Mutating an antibody Fv against ribosomal protein uL30

The target was bacterial uL30, a protein of the large ribosomal subunit. The site lay mainly toward its C-terminal end and spanned a helix, nearby strands and loops, and the end of the chain.

Target sequence: MPGKKAAHTKKTPVKAYNRTAHDGKKSGGTVKIKWVVSFISCTDDMRQTIRGLGLRRMHQVVERQDTPAVRGMIHKVRHLVEVVE

Starting Fv: VH: QVQLVQSGAEVKKPGASVKVSCKASGYNFLIGRINWVRQAPGQGLEWMGDIMLVNGRTQYDKKFQGRVTMTRDTSISTAYMELSRLRSDDTAVYYCARQWYDLSAGRSGAVWGQGTTVTVSS VL: DIQMTQSPSFLSASVGDRVTITCRASQGISSYLAWYQQKPEKAPKRLIYAASNLQSGVPSRFSGSGSGTEFTLTISSLQPEDFATYYCQQRYSVPYTFGQGTKLEIK

Backbone model:
């Protein structure tokens, strides 16, 4: 296995996203995400992650399924977004 | 064990300023917000403002705009609330309250400091 | 500013009772509503966030429901340690206002 971007994209610990199932949170819930910091100085990969979450403009709130994939995207851009409640 | 420990009680005269500290431990300091909430004797809770820990951006209730400053020092994991031009109706217990989303647990966290009593009297 | 009105302001109940406290917002707040418990001379403790999510470590007898302008906190079987003051808070728009509180007393 090459030592390329896999470590960069899969820094998520084993089942970190799945921990919610073990501590009583039901899968299939939703999470609300707000874009709070500009991505002007970020890599194209991070910018694509913001777009992939469905965020189009600063301060927009989007509601997404709370899945391991979505949590991974939030983690990747955790310095740019906030989970709101 | 996520914890917030606040500075001790203060007695101030009208016109003075007070700066309350709130030291966080047990979790990555940069995640989430610290809110400041006060409670006058025998009264309910009043939200004053908050600070986003990653970048220091603040939001204030307009009631306190111009008199309140919220800051944080990431090197010592401490947030501060300074209230100036104190008057007797600022007598209250001042709380810091941290809210964050724990991605690994998939749930929101919340903890409160123990409170700091500020008494403003002539 | 969004005004939060709790009902009732005082509630007297017996251990084992089912208790319901309501909170009304002066405008729609979606589900951006939290519930707190406060005992005398103690800091508040968050029970419920986002209208219906139970905080970790809070007993399952507590539940929250509602969206828009009407919200409820329910305690399904009141315990001795539940006698406290309860506050709702909207987190929809700044300032994040609290309700005036509901004091729950032993009958």
């Amino acid at each position: 296995m090459p030592g390329k971007k896999a470590a960069h994209t899969k820094k998520t610990p084993v089942k970190a996203y799945n921990r919610t199932a073990h501590d009583g949170k039901k899968s299939g819930g939703t999470v609300k995400i707000k874009w709070v910091v500009s991505f002007i100085s970020c890599t194209d990969d991070m910018r694509q992650t913001i777009r992939g979450l469905g965020l189009r403009r600063m301060h927009q709130v989007v509601e997404r399924q709370d899945t391991p994939a979505v949590r991974g995207m939030i983690h990747k851009v955790r310095h740019l977004v906030e989970v709101v409640e | 064990q996520v914890q917030l420990v606040q500075s001790g009680a203060e007695v101030k005269k009208p016109g003075a300023s007070v700066k309350v500290s709130c030291k966080a431990s047990g979790y990555n300091f940069l995640i989430g917000r610290i809110n400041w909430v006060r409670q006058a004797p025998g009264q309910g809770l009043e939200w004053m403002g908050d600070i986003m820990l990653v970048n220091g951006r603040t939001q204030y209730d307009k009631k306190f705009q111009g008199r309140v400053t919220m800051t944080r020092d990431t090197s010592i994991s401490t947030a501060y609330m300074e209230l100036s031009r104190l008057r007797s109706d600022d007598t209250a217990v001042y709380y810091c309250a941290r809210q964050w989303y724990d991605l690994s647990a998939g749930r929101s966290g919340a903890v409160w400091g123990q409170g700091t009593t500020v008494t403003v009297s002539s | 500013d969004i005004q939060m009105t709790q009902s009732p302001s005082f509630l007297s109940a017996s251990v084992g009772d089912r208790v319901t406290i309501t909170c009304r917002a002066s405008q729609g707040i979606s589900s951006y509503l939290a519930w707190y418990q406060q005992k005398p001379e103690k800091a508040p403790k968050r029970l419920i966030y986002a209208a219906s999510n139970l905080q970790s470590g809070v007993p399952s007898r507590f539940s929250g429901s509602g969206s828009g302008t009407e919200f409820t906190l329910t305690i399904s079987s009141l315990q001795p340690e539940d006698f406290a003051t309860y506050y709702c808070q909207q987190r929809y728009s700044v300032p994040y206002t609290f309700g005036q509180g509901t004091k729950l007393e032993i009958k």

Every structure and binding outcome described here came from a predictive model, and none was measured. Residues are numbered sequentially along each chain, not by an antibody scheme. Binder residues carry the label VH or VL, and unlabelled residues belong to the target.

In the starting complex, VH R33 formed a salt bridge with E82, and VL R46 formed another with E85. VH M52 rested against V36, VH Y101 against V31 and V83, and VH L103 against I74 and H75. Each step was made from, and compared with, the parent sequence, meaning the best design up to that point.

Step 1 combined VH L103F with VH S108F and was predicted to improve binding. VH F103 kept the leucine's contacts and also reached R78 and V83. VH F108 traded the serine's hydrogen bond to E85 for packing along V83, V84 and E85. The binder shifted, bringing VH I31 against R78 and VH Y101 against R71. The rings probably buried more nonpolar surface, though neither could be credited alone. Both mutations were carried forward.

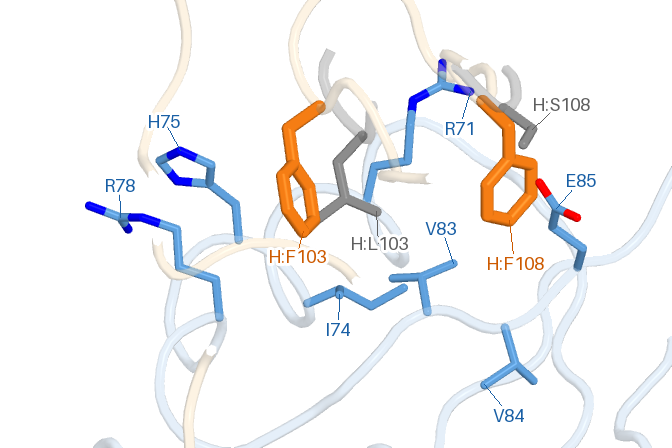
VH L103F and VH S108F, with old side chains gray, new ones orange, and target residues including I74, H75, R78 and V83 to E85 blue. Dashes in these pictures mark polar contacts in a single prediction; the description keeps to bonds found in a majority of the models.

Step 2, VH F108H with VL R91S, left predicted binding about the same. Histidine held on to V83 and E85 but lost V84, while VL S91 gave up a marginal contact with E85. A smaller, more polar ring apparently sufficed at VH 108. The parent sequence was kept.

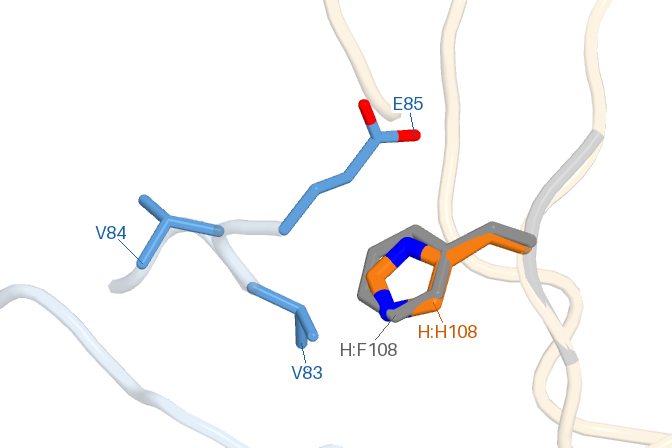
VH F108H beside target V83, V84 and E85.

Step 3 paired VH R33K with VH F103T and scored level with the parent sequence, which stayed. Lysine preserved the salt bridge to E82, suggesting that either positive side chain could serve. Threonine retained I74 and H75 and met R71 in place of R78 and V83. New contacts elsewhere, including a hydrogen bond from VH N55 to the H79 backbone, may have offset the missing ring.

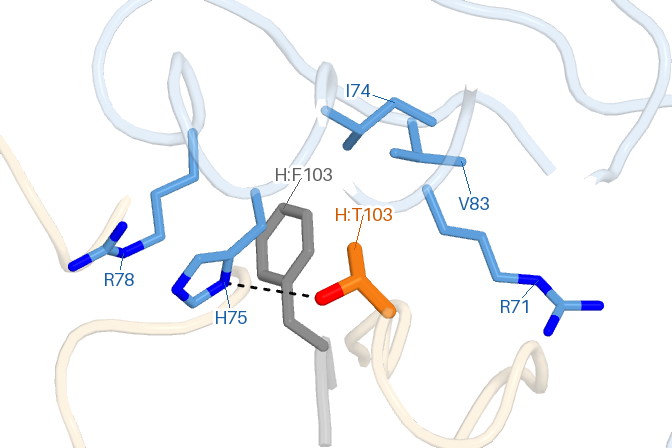
VH F103T with target R71, I74, H75, R78 and V83.

Step 4, VH Y101N with VL Y32L, gave a large predicted loss and was dropped. In the parent sequence, VH Y101 lay against R71 and V83, and VL Y32 hydrogen-bonded to K32. The variant could not be placed reliably, so its contacts were unknown. Asparagine offers less packing surface and leucine has no hydroxyl, so either mutation could have been responsible.

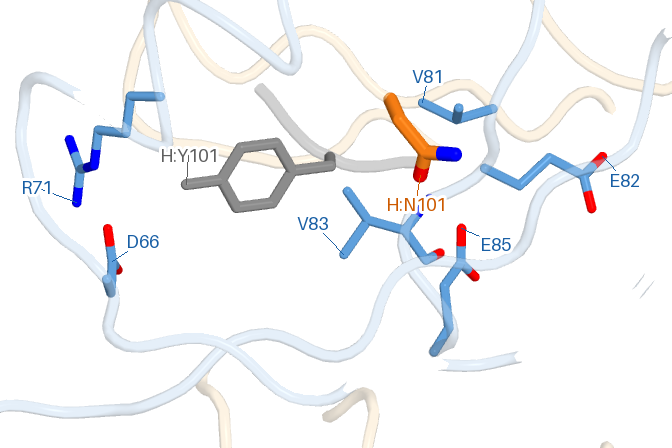
VH Y101N among target residues including D66, R71 and V83.

Step 5 introduced VH F108S and VL V94T, and the variant greatly underperformed in silico. It had no dependable pose and was set aside. VL V94 had made no lasting contact, whereas VH F108 had covered V83 to E85, so removal of the ring was the likelier cause.

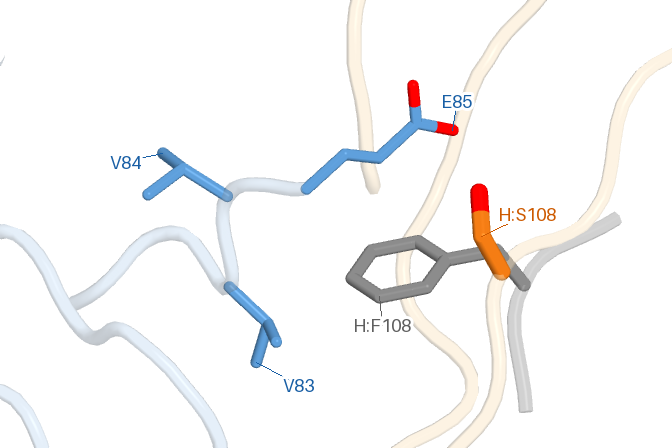
VH F108S with target V83, V84 and E85.

Step 6, VH V54L with VH F103L, made little difference by the score and was not adopted. VH L54 kept H79 but lost V37. VH L103 touched R71, I74 and H75, as threonine had. This tolerance suggested that the gain in step 1 owed more to VH F108 than to VH F103.

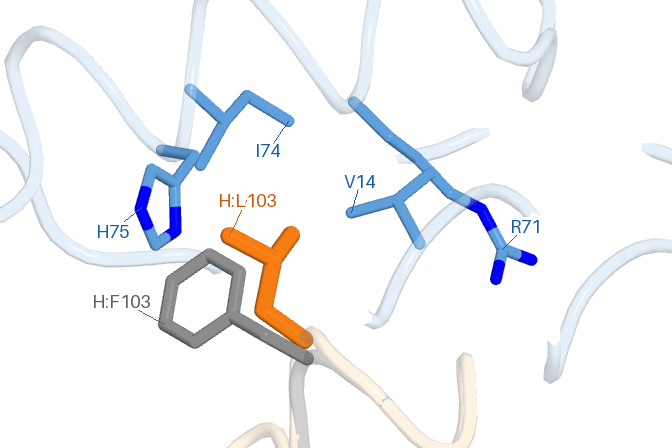
VH F103L near target V14, R71, I74 and H75.

Step 7 made the single mutation VL R91E, which was predicted to impair binding severely. The arginine had only grazed E85, and the model found no convincing arrangement for the variant, which was discarded. Because serine had been tolerated here in step 2, the trouble was probably the new negative charge near E85 rather than the missing positive one. A position can contribute little and still restrict what may be put there.

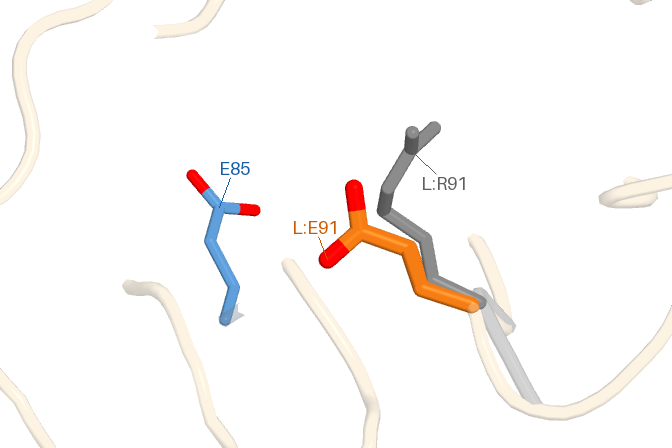
VL R91E and target E85.

Step 8 brought in VH R57F and VL V94L, with no clear predicted effect. VH R57 had been at the edge of contact with M1 and H59, and neither new side chain engaged the target steadily. Added hydrophobic bulk presumably offered little without a surface to cover. Neither mutation was retained.

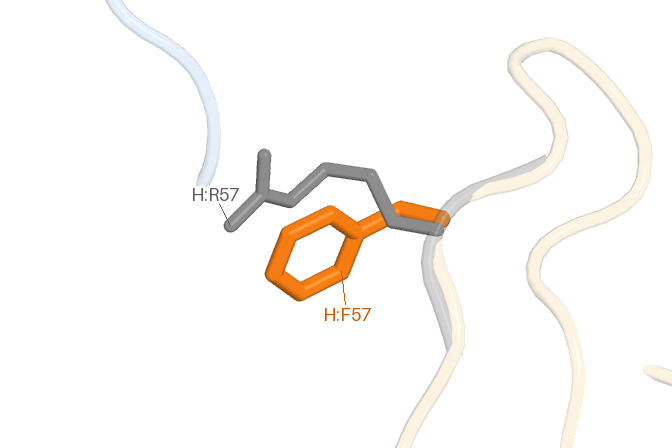
VH R57F, with no target residue close enough to draw.

Step 9, VH N55G with VL Y32L, made the Fv far less likely to bind, by the model, and was rejected. No trustworthy pose emerged. Leucine could not reproduce the hydrogen bond from VL Y32 to K32, and its presence in a second large loss made it a suspect. However, although VH N55 had only brushed V36, glycine might have loosened that loop.

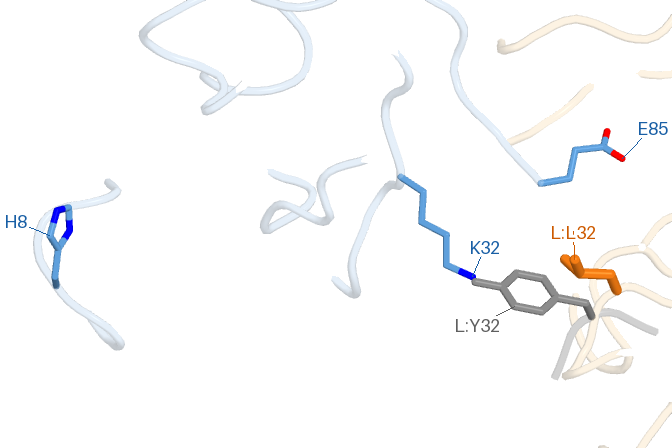
VL Y32L with target H8, K32 and E85.

Step 10 joined VH G106S to VL V94T and performed about as well in silico as the parent sequence, which remained. The glycine had skimmed D66 and R71, the serine skimmed only R71, and VL T94 made no steady contact. Tolerance of VL V94T here strengthened the case that VH F108S had caused the loss in step 5.

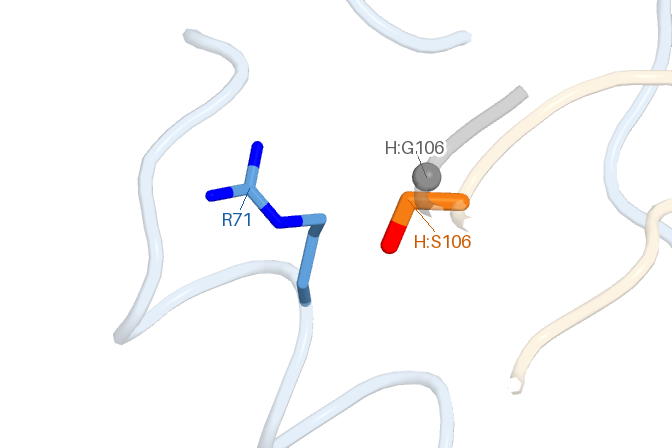
VH G106S near target R71.

Step 11, VH R33H with VL V94Y, was inferior by the score and was not kept. Histidine still touched E82, but a hydrogen bond replaced the salt bridge. VL Y94 reached P2, and VH F103 lost V83 as the binder moved. Since lysine had been acceptable at VH 33 and histidine is mostly neutral, the lost charge was a plausible cause, though the tyrosine could have contributed.

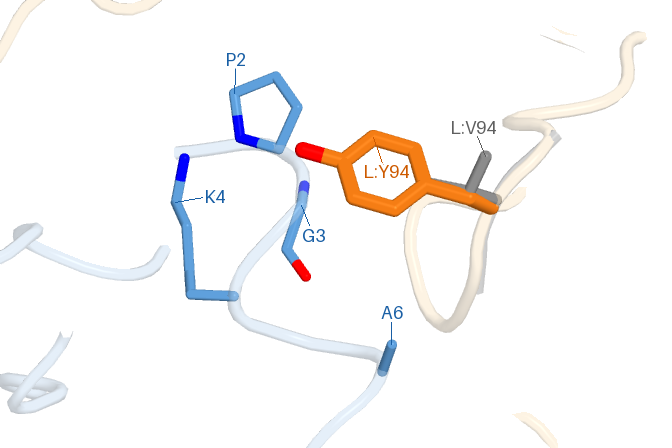
VL V94Y with target P2, G3, K4 and A6.

Step 12 changed one residue, VL P95Q, and predicted binding was essentially unchanged. Neither proline nor glutamine had a stable contact with the target, in keeping with that result. The parent sequence stood.

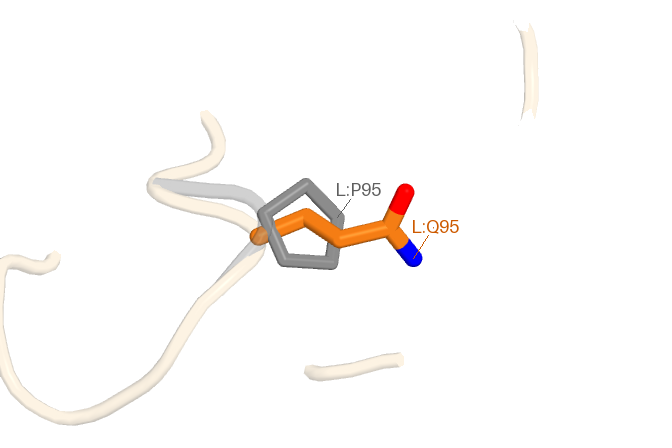
VL P95Q, with no target residue within drawing range.

Step 13, VH T58A with VH G106R, also came out about even and was not carried on. VH 58 stayed clear of the target. VH R106 packed against R71 but put two positive charges close together, and the contacts of VH I31 with R78, VH Y101 with R71 and VH F103 with H75 disappeared. The new packing and these costs may have cancelled out.

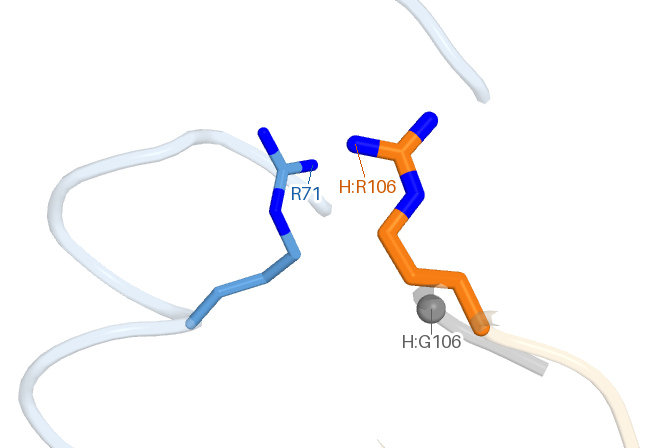
VH G106R beside target R71.

Step 14 combined VH N55G and VH Y101L, producing a large predicted loss. The variant had no reliable pose and was dropped. Leucine may have been a poor substitute for the flat ring against R71 and V83. Yet steps 4, 9 and 14 had each altered two of VH 55, VH 101 and VL 32, so no single position could be blamed.

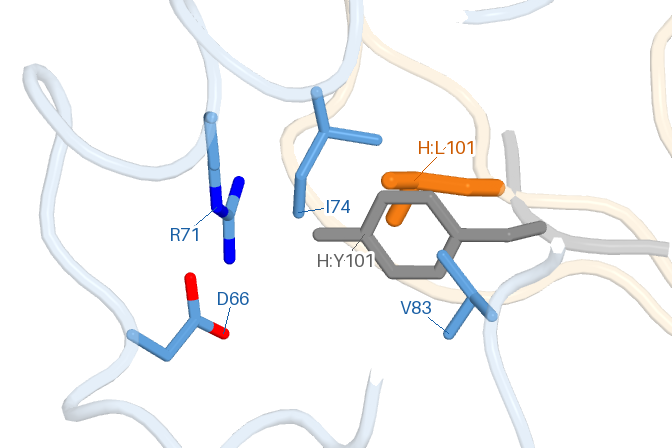
VH Y101L with target D66, R71, I74 and V83.

Step 15, VH A105S with VL Y96L, outperformed the parent sequence in silico. Neither position had a persistent target contact before or after. The binder shifted and VH Y101 went from packing against R71 to hydrogen-bonding with it, but the contacts did not explain the gain. Both mutations entered the parent sequence.

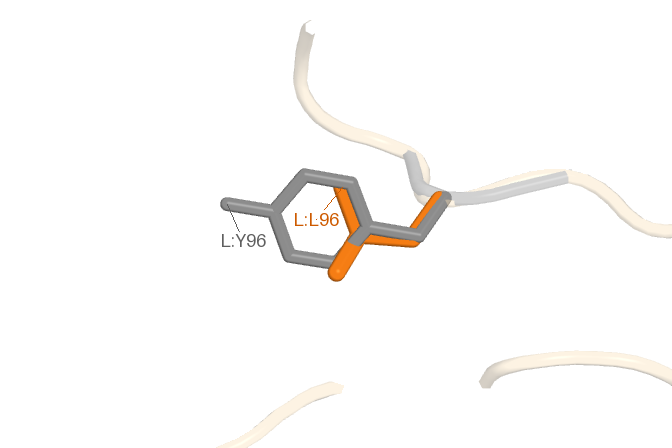
VL Y96L, with no target residue near enough to show.

Step 16 paired VH Y101F with VL S30Q and was about as likely to bind, by the model. Phenylalanine lost the hydrogen bond to R71 but stayed against V83, while VL Q30 came just within reach of D23. The ring at VH 101 thus seemed more important than its hydroxyl, although new contacts with target Y17 and N18 may have compensated. The parent sequence was unchanged.

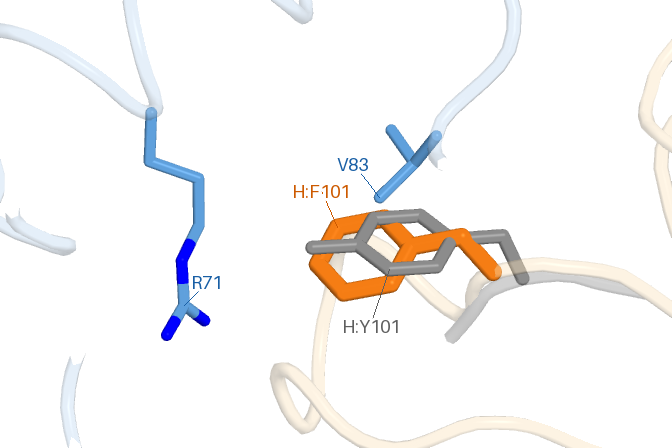
VH Y101F with target R71 and V83.

Step 17, VH M52L alone, gave a predicted gain and was kept. Methionine had rested on V36, and leucine touched both V36 and E82. The branched, less flexible side chain probably fitted better beside the salt bridge from VH R33 to E82.

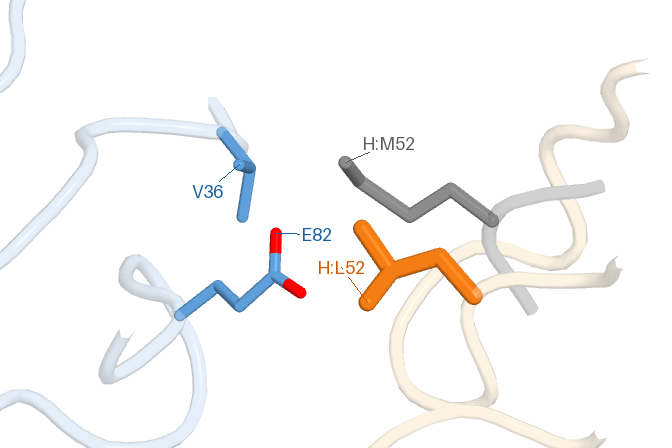
VH M52L with target V36 and E82.

The best design overall came from step 17 and carried VH M52L, VH L103F, VH A105S, VH S108F and VL Y96L. It was far superior to the start by the score, and its interface was predicted with moderate confidence.

Final Fv: VH: QVQLVQSGAEVKKPGASVKVSCKASGYNFLIGRINWVRQAPGQGLEWMGDILLVNGRTQYDKKFQGRVTMTRDTSISTAYMELSRLRSDDTAVYYCARQWYDFSSGRFGAVWGQGTTVTVSS VL: DIQMTQSPSFLSASVGDRVTITCRASQGISSYLAWYQQKPEKAPKRLIYAASNLQSGVPSRFSGSGSGTEFTLTISSLQPEDFATYYCQQRYSVPLTFGQGTKLEIK

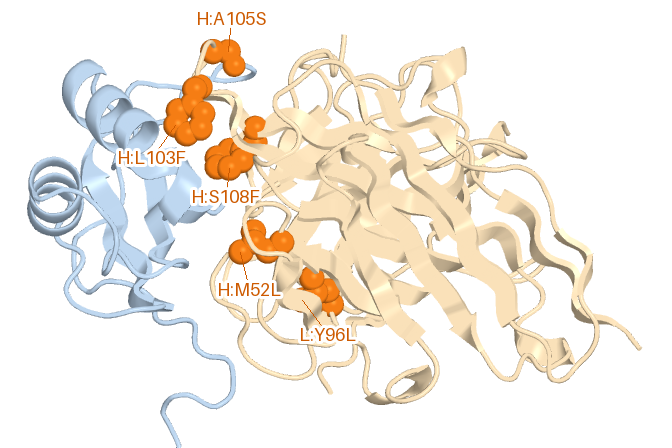
The whole final complex, with the target pale blue, the binder pale orange, and side chains that differ from the start as orange spheres.

Against this target, the predictions favored rings over the stretch from V83 to E85: phenylalanine or histidine at VH 108, and tyrosine or phenylalanine at VH 101. They also favored positive partners for the glutamates, with arginine or lysine at VH 33 facing E82 and VL R46, which was never varied, facing E85. Leucine was preferred to methionine at VH 52, over V36. VH 103 covered I74 and H75 on the helix but accepted phenylalanine, leucine or threonine. The clearest things to avoid were a negative charge at VL 91 and serine at VH 108. On the weaker evidence of paired mutations, the predictions also argued against giving up the charge at VH 33, the ring at VH 101, the tyrosine at VL 32 or the asparagine at VH 55.